# Shaping a minibinder against a beta-ketoacyl synthase N-terminal domain protein

The target is a beta-ketoacyl synthase N-terminal domain-containing protein from Pseudoalteromonas, possibly just one domain of it. Its site is a largely hydrophobic helical surface, bordered by loops bearing aromatic and polar side chains.

Target sequence: MTLNVLNYAIVDEPRDKTNKQLRQELKHDFAINGRRLDNFTLTAMKAVAKIAPSLNSENRYALFSAAQYFSLELLQSLLLDLAQNTPLKPLDFVATVGNAANYYLAKQFNLAATNLFLGCTDNKLSKTLLVAELDLSEQNSDAAIIVIWQESEKTRRCYALLVELAPQQATDVNANELIAQLDAGAKTPFVVN

Starting minibinder, 88 residues: MLELQKDANNLEVVSSSKRPAEYKGKESRLLELTLRNKKTGKEYRLIADFIVGEGVITRLKNSKGEILESYFVPESMLESKVIEEILR

Predicted complex (target, then binder):
Amino acid sequence: MTLNVLNYAIVDEPRDKTNKQLRQELKHDFAINGRRLDNFTLTAMKAVAKIAPSLNSENRYALFSAAQYFSLELLQSLLLDLAQNTPLKPLDFVATVGNAANYYLAKQFNLAATNLFLGCTDNKLSKTLLVAELDLSEQNSDAAIIVIWQESEKTRRCYALLVELAPQQATDVNANELIAQLDAGAKTPFVVN
Amino acid sequence: MLELQKDANNLEVVSSSKRPAEYKGKESRLLELTLRNKKTGKEYRLIADFIVGEGVITRLKNSKGEILESYFVPESMLESKVIEEILR
């Protein structure tokens, strides 16, 4: 079983880009209201917004996503509050839960089928691709969006891929090389396994 | 997890703590937060175990002890001021 990548986008943001700047870009370029969302979520919003014109309103879309880390800024704020015995607001806690981004993405783009965040220490795409392939093969959705955060100390990068089950059996890209091929500008459609 | 987002306004803090601990022989600090949904009575625990020289392991658990999410964040990705306060 393989996946056909129909479209993708890459967003690469400096980690010091302000929340206000990113919200303003989303509003200006995509008419998306990013109020109260952190930069981890907003970066994914921007990536999915770039492929949103490829979505078909008749389709049910799943969302699968993975990151090595969830929102580090919010996590560190929470850790600091806990360490200092500062009173915590439950709403701030909710914003630090790893699948908060998935909730807001699904709401914004009407991704109403399977919704899964793969929070793990080993953010390998093969696991995310496998889970998406299995879910699609069970006909729980017509297609899926795959969101991958790859973050460093200096940048926050997010990939958004629109995928369906491959109608063809030949593999164009191995899962282990997918990110490198996306970075190199791979032309859609292509098959990954 | 979707229920957690939808009912955020019904959440209240039950407890929070920081204590010295050990993780597989290494010095650590265990930070815990317990929340309860006032409407449903469901509880959630966030457990963050900062391990000196390694980083922080987070676990989000429901009331049955099932892990809903778990992450490891290396110490190099954390700001020094945050590490200092955790260790204080």
């Amino acid at each position: 079983m393989t996946l056909n990548v129909l479209n993708y986008a890459i967003v690469d943001e400096p980690r010091d880009k302000t929340n206000k700047q990113l919200r303003q870009e989303l509003k200006h370029d995509f008419a998306i209201n990013g109020r109260r969302l952190d930069n981890f979520t907003l970066t994914a919003m921007k990536a999915v917004a770039k492929i949103a014109p490829s979505l078909n309103s008749e389709n049910r879309y799943a969302l699968f996503s993975a990151a090595q880390y969830f929102s580090l800024e919010l996590l560190q704020s929470l850790l600091l509050d806990l360490a200092q015995n500062t009173p915590l607001k439950p709403l701030d806690f909710v914003a630090t839960v790893g699948n908060a981004a998935n909730y807001y993405l699904a709401k914004q783009f009407n991704l109403a089928a399977t919704n899964l965040f793969l929070g793990c220490t080993d953010n390998k795409l093969s696991k995310t691709l496998l889970v998406a392939e299995l879910d699609l093969s069970e006909q729980n959705s017509d297609a899926a969006i795959i969101v991958i955060w790859q973050e460093s100390e200096k940048t926050r990068r997010c990939y958004a891929l629109l995928v369906e089950l491959a109608p063809q059996q030949a593999t164009d890209v191995n899962a282990n090389e997918l990110i490198a091929q996306l970075d190199a500008g791979a032309k859609t459609p292509f098959v990954v396994n | 997890m979707l229920e957690l987002q939808k009912d955020a306004n019904n959440l209240e803090v039950v407890s929070s703590s920081k204590r010295p601990a050990e993780y597989k022989g290494k010095e650590s600090r265990l930070l815990e937060l317990t929340l309860r949904n006032k409407k449903t009575g469901k509880e959630y625990r966030l457990i963050a175990d900062f391990i000196v020289g390694e980083g922080v392991i987070t676990r989000l658990k429901n009331s049955k002890g099932e892990i809903l999410e778990s992450y490891f964040v290396p110490e190099s990705m954390l700001e020094s001021k945050v590490i200092e306060e955790i260790l204080r």

All structures and outcomes here come from computation, and none is measured. Each variant is built on, and compared with, the running best, initially the starting design.

## 1. L33A and P74V

Problem: What is the predicted binding consequence of L33A with P74V?

Solution: Decline. In strand 2, binder Leu33 rests against target Leu82, Leu88 and Phe93, whereas alanine only grazes Leu82. Binder position 74, in strand 5, trades target Tyr69 for Lys127, and the binder shifts. Shortening the leucine plausibly leaves a hydrophobic gap, but either substitution could be responsible. Both are dropped.

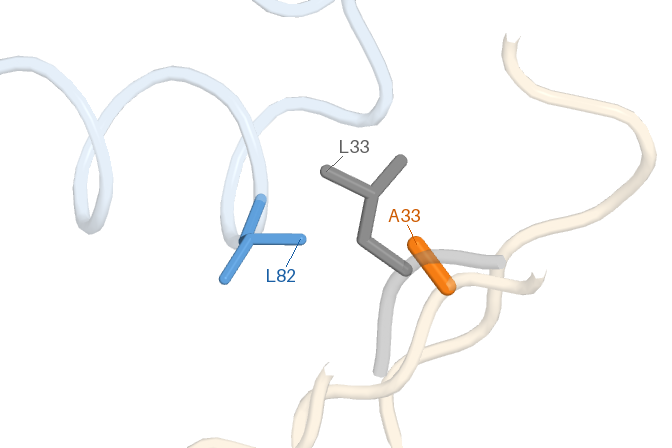
L33A near target Leu82, with the old binder laid onto the new pose, the old side chain gray, the new orange and the target blue. The close-ups each come from a single predicted structure, whose polar contacts are dashed; the text goes by what most predictions agree on, which may be fewer bonds.

## 2. A8P

Problem: The claim is that A8P is a better predicted binder than the running best. Agree or disagree?

Solution: Disagree; it is about equal. Proline in helix 1 keeps alanine's contact with target Val94 and adds Leu91, but binder Leu2 and Leu4 lose their packing. Proline often distorts helices, so gain and loss may cancel. Ala8 stays.

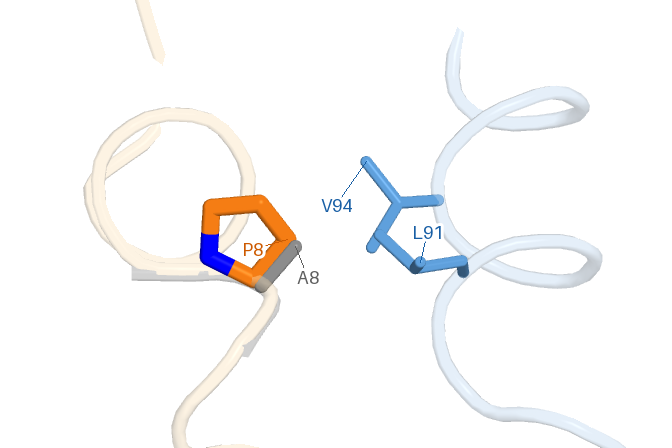
A8P near target Leu91 and Val94, with the old binder laid onto the new pose.

## 3. T58Y and Y71F

Problem: What is the call on T58Y with Y71F: keep, cut or indifferent?

Solution: Keep; predicted binding improves. In strand 4, binder Thr58 reaches only target Leu75, while tyrosine also reaches Phe70. In strand 5, the new Phe71 retains target Phe70 and exchanges Phe117 and Gly119 for Leu75 and Cys120. The rings appear to form a hydrophobic cluster around Phe70 and Leu75, though their contributions cannot be separated. This variant becomes the running best.

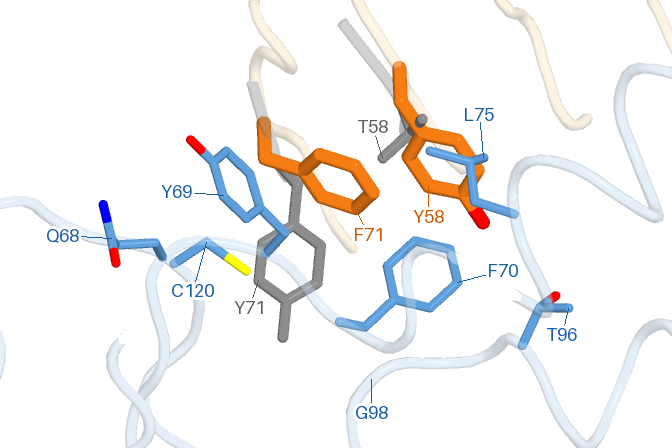
T58Y and Y71F among target residues including Tyr69, Phe70, Leu75 and Cys120.

## 4. L2V, L11M, K18Q and V82Y

Problem: How do L2V, L11M, K18Q and V82Y together change affinity for the target?

Solution: They are predicted to raise it, and all four carry forward. Binder position 2 leaves target Tyr103 and only brushes Asn99. In strand 1, Met11 meets target Pro90 as leucine does, while Gln18 lies against target Leu82 and Ala83, without lysine's hydrogen bond to the Ala83 backbone. In helix 2, Tyr82 covers the same target residues as valine, Gln76 and Leu80. Binder Leu31 and Ala48 also gain contact with target Leu79. This variant alone cannot assign the credit.

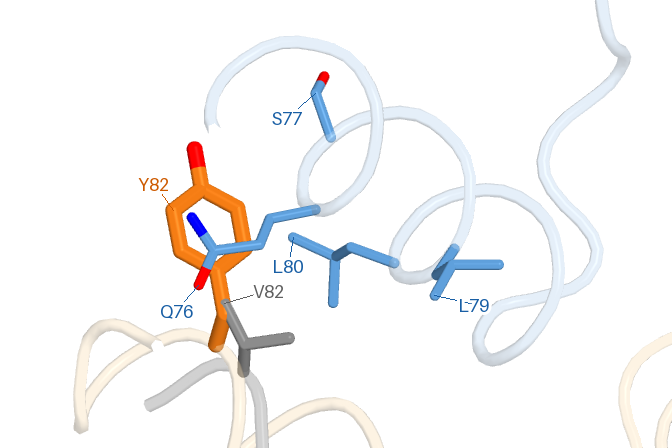
V82Y beside target Gln76, Ser77, Leu79 and Leu80.

## 5. Y82V

Problem: Can the Y82V variant out-bind the running best?

Solution: No, it is predicted to fall short. Valine keeps target Gln76 but loses Leu80, and binder Leu31 and Ala48 come away from target Leu79. This reversal isolates binder Tyr82 as useful, perhaps because its broad ring spans a turn of the target helix and steadies the packing nearby. Tyr82 stays.

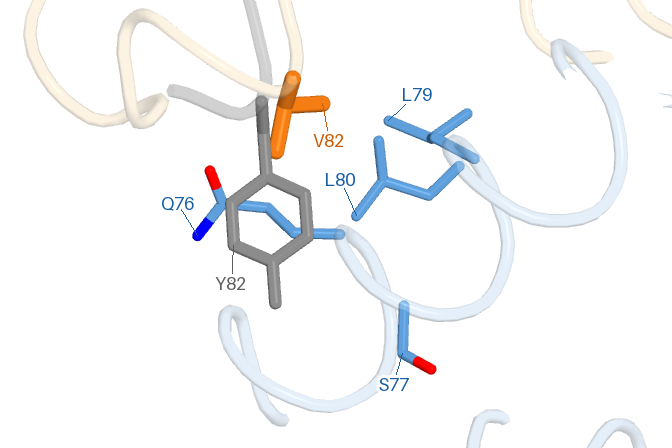
Y82V beside target Gln76, Ser77, Leu79 and Leu80.

## 6. L78P and I86L

Problem: Which word describes the predicted effect of L78P with I86L on binding?

Solution: Decline, and a large one. In the running best, binder loop residue Leu78 touches target Gln76, and Ile86 in helix 2 nestles among target Leu79, Leu80 and Ala83. The variant cannot be placed reliably, so its contacts are unknown. Proline may constrain the loop, or leucine's different branching may fit poorly. Neither is kept.

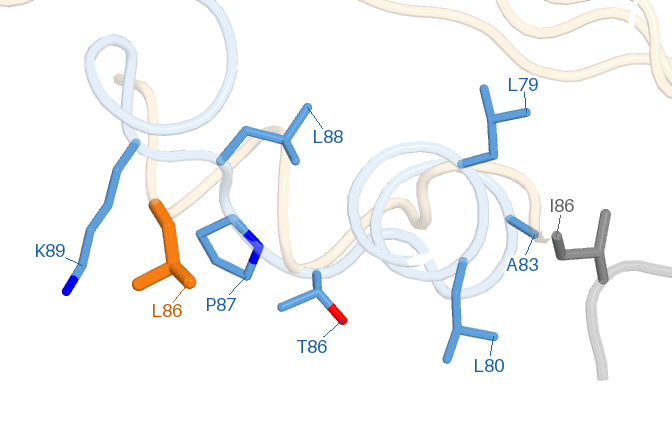
I86L near target Leu79, Leu80 and Ala83, with the variant laid onto the earlier design's pose.

## 7. T34I

Problem: T34I is claimed to bind better than the running best. Do the predictions agree?

Solution: They disagree; it is about equal. Neither threonine nor isoleucine at this strand 2 position makes a lasting target contact. Side chains alternate sides along a strand, so it probably points away from the face that binder Leu33 and Leu35 present. Thr34 stays.

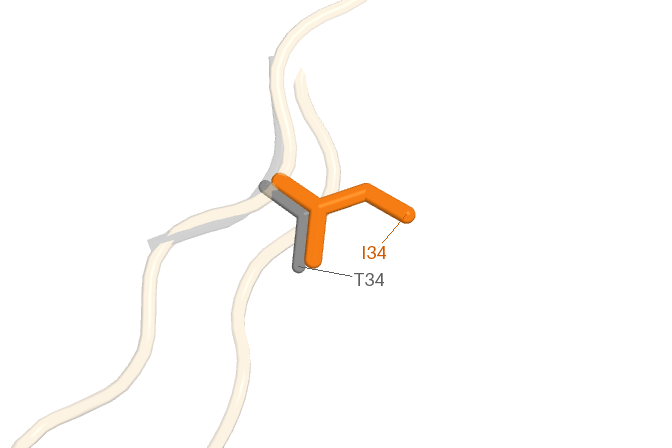
T34I, with no target residue close enough to draw.

## 8. V13E and A48S

Problem: Keep, cut or indifferent: where does V13E with A48S fall?

Solution: Cut; predicted binding worsens sharply, and no dependable bound arrangement emerges. Before the change, binder Val13 in strand 1 contacts target Leu88, and Ala48 in strand 3 contacts target Leu79. Charged and polar groups are costly to bury against leucines, which offer no side-chain hydrogen bonds, so either substitution could do the damage.

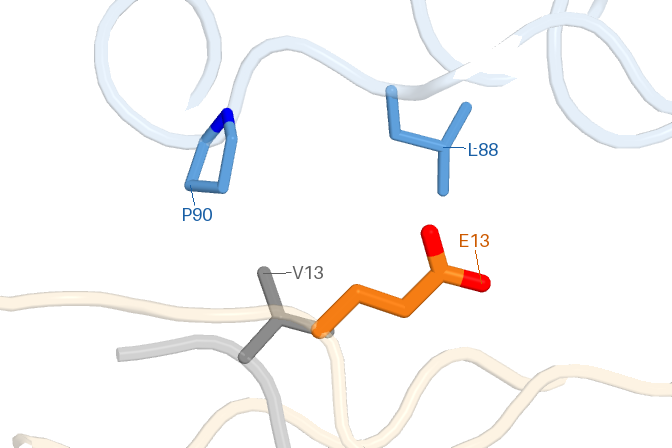
V13E beside target Leu88 and Pro90.

## 9. F50Y

Problem: What does F50Y do to affinity for the target?

Solution: It is expected to lower it. Binder Phe50, in strand 3, lightly touches target Leu79, while tyrosine holds no steady contact. Binder Ala48 also loses target Leu79, and binder Ser76 loses its hydrogen bond to target Glu153. New contacts elsewhere do not compensate. The added hydroxyl may disturb the nonpolar surroundings of Leu79. Phe50 stays.

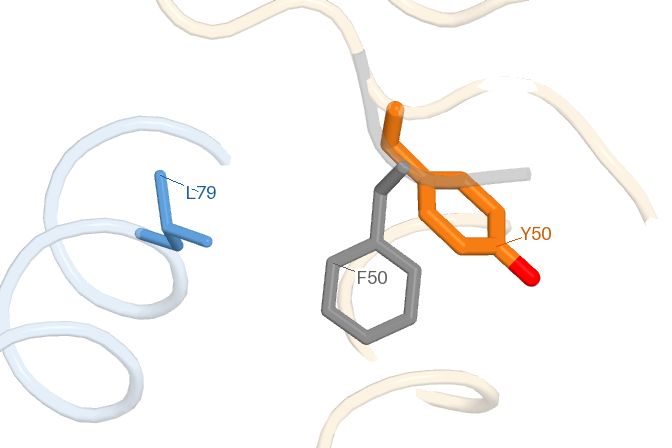
F50Y beside target Leu79.

## 10. F72L

Problem: Can F72L bind more tightly than the running best?

Solution: No, the prediction is a tie. Phenylalanine and leucine at this strand 5 position both merely skim target Tyr69, suggesting that the ring adds little. Binder Tyr82 picks up target Ser77 without evident benefit. Phe72 stays.

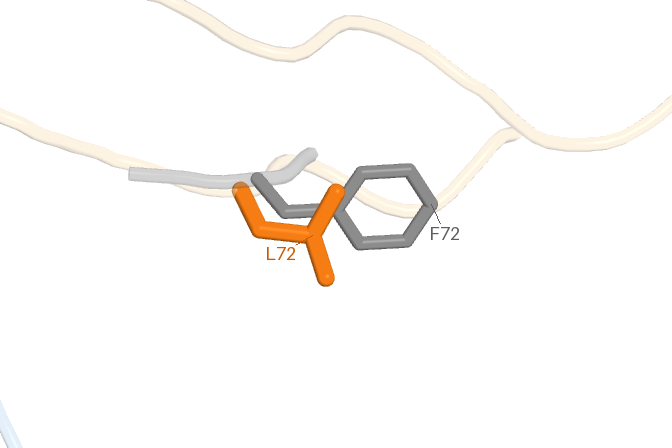
F72L, with no target residue near enough to show.

## 11. E12F

Problem: What is the predicted binding consequence of E12F?

Solution: None. Glutamate and phenylalanine at this strand 1 position each make only glancing contact with target Pro90. A large hydrophobic ring presumably gains nothing where it finds so little target surface to cover. Glu12 stays.

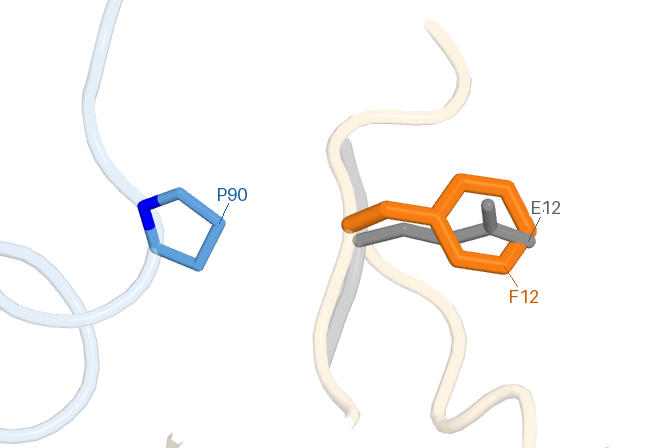
E12F beside target Pro90.

## 12. S16M and P74L

Problem: The claim is that S16M with P74L beats the running best. Agree or disagree?

Solution: Disagree; it is predicted to bind far worse, with no trustworthy placement on the target. In the running best, binder Ser16 in strand 1 just reaches target Leu82 and Leu88, and Pro74 leans on target Tyr69. Methionine may crowd the first site, or losing proline may loosen the end of strand 5. Both substitutions are discarded.

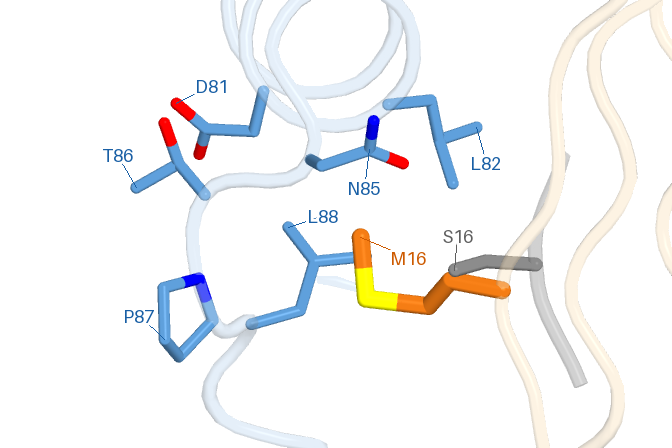
S16M among target residues including Leu82, Asn85 and Leu88.

## 13. Y58F

Problem: What is the call on Y58F: keep, cut or indifferent?

Solution: Keep; computed binding improves, making this the running best. Both rings contact target Phe70 and Leu75, so removing the hydroxyl probably suits this nonpolar spot. Nearby, binder Glu69 moves its hydrogen bond from the backbone of target Gly98 to that of Cys120. Binder Phe71 gains target Tyr69 as binder Pro74 loses it. These adjustments may contribute too.

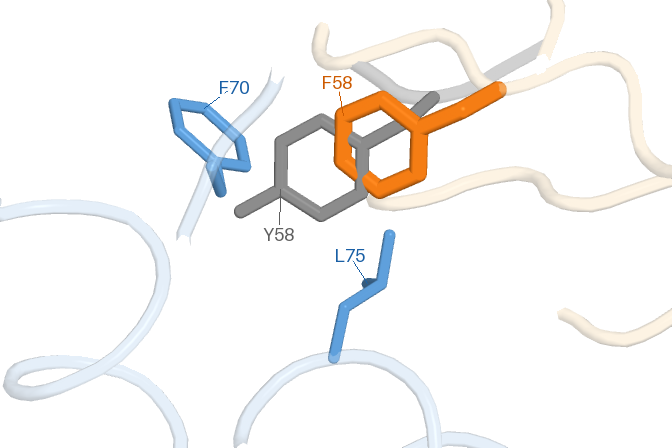
Y58F beside target Phe70 and Leu75.

## 14. M1T, L4Y, E69L and Y82T

Problem: How does combining M1T, L4Y, E69L and Y82T change affinity?

Solution: It is predicted to lower it greatly. Binder position 1 loses target Val97, while Tyr4 turns a faint contact into packing against target Val97 and Gly98, with a hydrogen bond to the Val97 backbone. In strand 5, Leu69 also meets Val97, giving up glutamate's contacts with target Phe70 and Gly119 and its bond to Cys120. Binder Thr82 hydrogen-bonds to target Gln76 and touches Leu79 and Leu80, but lacks tyrosine's ring. Losing that ring or the glutamate could explain the decline, though neither is isolated here. All four are dropped.

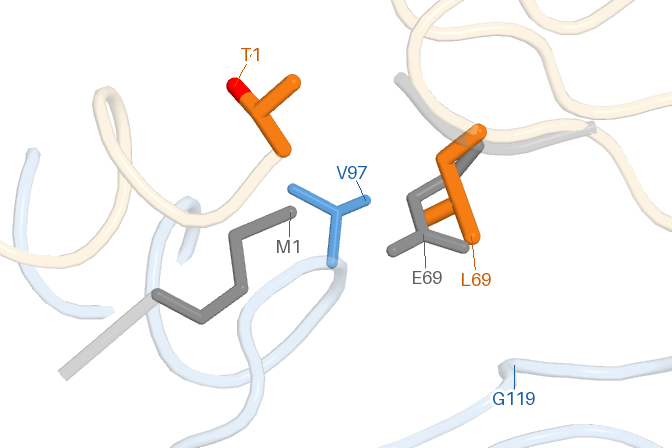
E69L and M1T with target Val97 and Gly119, the old binder laid onto the new pose.

## 15. F71Y and M77L

Problem: Can F71Y with M77L out-bind the running best?

Solution: No, it is predicted to fall far short. Binder Tyr71 retains target Phe70 and Cys120 but loses Tyr69 and Leu75. In the following loop, Leu77 keeps target Leu72, Ser152 and Glu153 and adds Tyr69, but loses Glu151 and the hydrogen bond from Met77's backbone to target Arg15. A hydroxyl in the aromatic cluster and a branched replacement for flexible methionine are both plausible causes. Neither is kept.

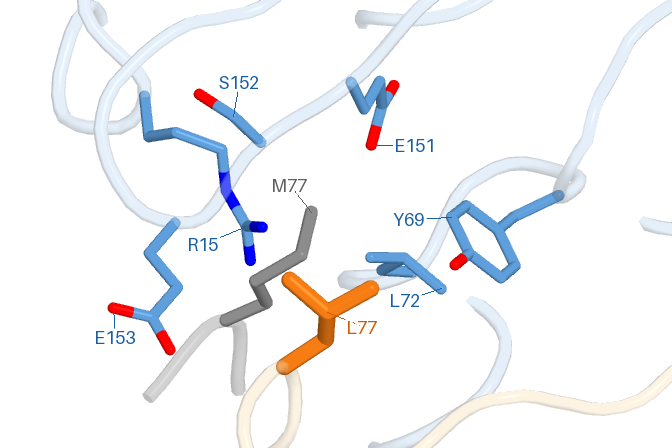
M77L among target Arg15, Tyr69, Leu72, Glu151, Ser152 and Glu153.

## 16. S16F

Problem: Which word sums up the predicted effect of S16F on binding?

Solution: Decline, by a wide margin. Where serine only brushes target Leu82 and Leu88, phenylalanine presses against Leu82. However, binder Val13 loses target Leu88, Glu69 loses its bond to target Cys120, and Phe71 loses target Tyr69. Bulk here seems to unseat other contacts, which would also fit the variant containing S16M. Ser16 stays.

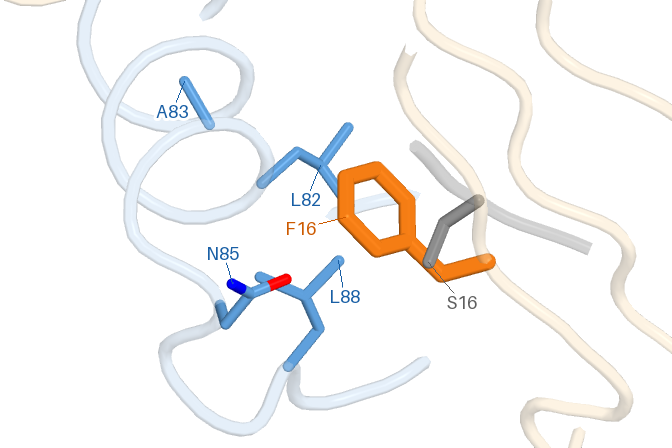
S16F beside target Leu82, Ala83, Asn85 and Leu88.

## 17. M11Q, R29Q, L35K and A48S

Problem: The claim is that M11Q, R29Q, L35K and A48S together make a better binder. Agree or disagree?

Solution: Disagree; predicted binding is far worse, and the variant's position on the target is uncertain. In the running best, binder Met11 and Arg29 hardly meet the target, but Leu35 in strand 2 covers target Pro90 and Phe93, and Ala48 meets target Leu79. Putting charge and polarity at those two hydrophobic contacts is a likely cause, although no substitution is isolated. None carries forward.

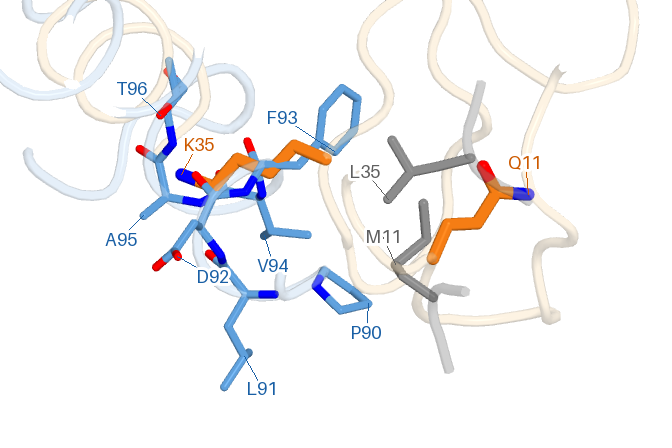
L35K and M11Q near target Pro90, Phe93 and Val94, with the variant laid onto the earlier design's pose.

## The overall best

Variant 13 is the overall best, with a confidently modelled interface and far better predicted binding than the start. Its net substitutions are L2V, L11M, K18Q, T58F, Y71F and V82Y.

Final sequence: MVELQKDANNMEVVSSSQRPAEYKGKESRLLELTLRNKKTGKEYRLIADFIVGEGVIFRLKNSKGEILESFFVPESMLESKYIEEILR

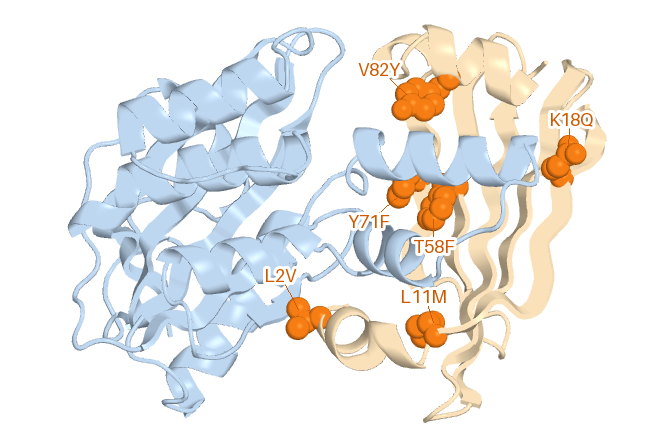
The whole final complex, with the target pale blue, the binder pale orange and side chains that differ from the start as orange spheres.

## What this target wants

The predictions favor a hydrophobic sheet face against the target's helices. Binder Val13, Leu31, Leu33, Leu35, Leu46 and Leu60 cover a surface that includes target Leu82, Leu88, Pro90 and Phe93. Binder Ala48 and Phe50 meet target Leu79, and losing the Ala48 contact repeatedly accompanies weaker predicted binding.

They also favor rings without hydroxyls around target Phe70 and Leu75, shown directly at binder position 58 and only in combinations at 71. Tyrosine outperforms valine at binder position 82, against target Gln76 and Leu80. Binder Glu69, Met77 and Ile86 look worth preserving, though they are only changed alongside other residues.

The predictions argue against bulk at binder position 16 and a hydroxyl at 50. Less directly, they discourage shortening Leu33 or placing polar or charged groups at 13, 35 and 48. The substitutions tried at 12, 34 and 72, which scarcely meet the target, offer no predicted gain.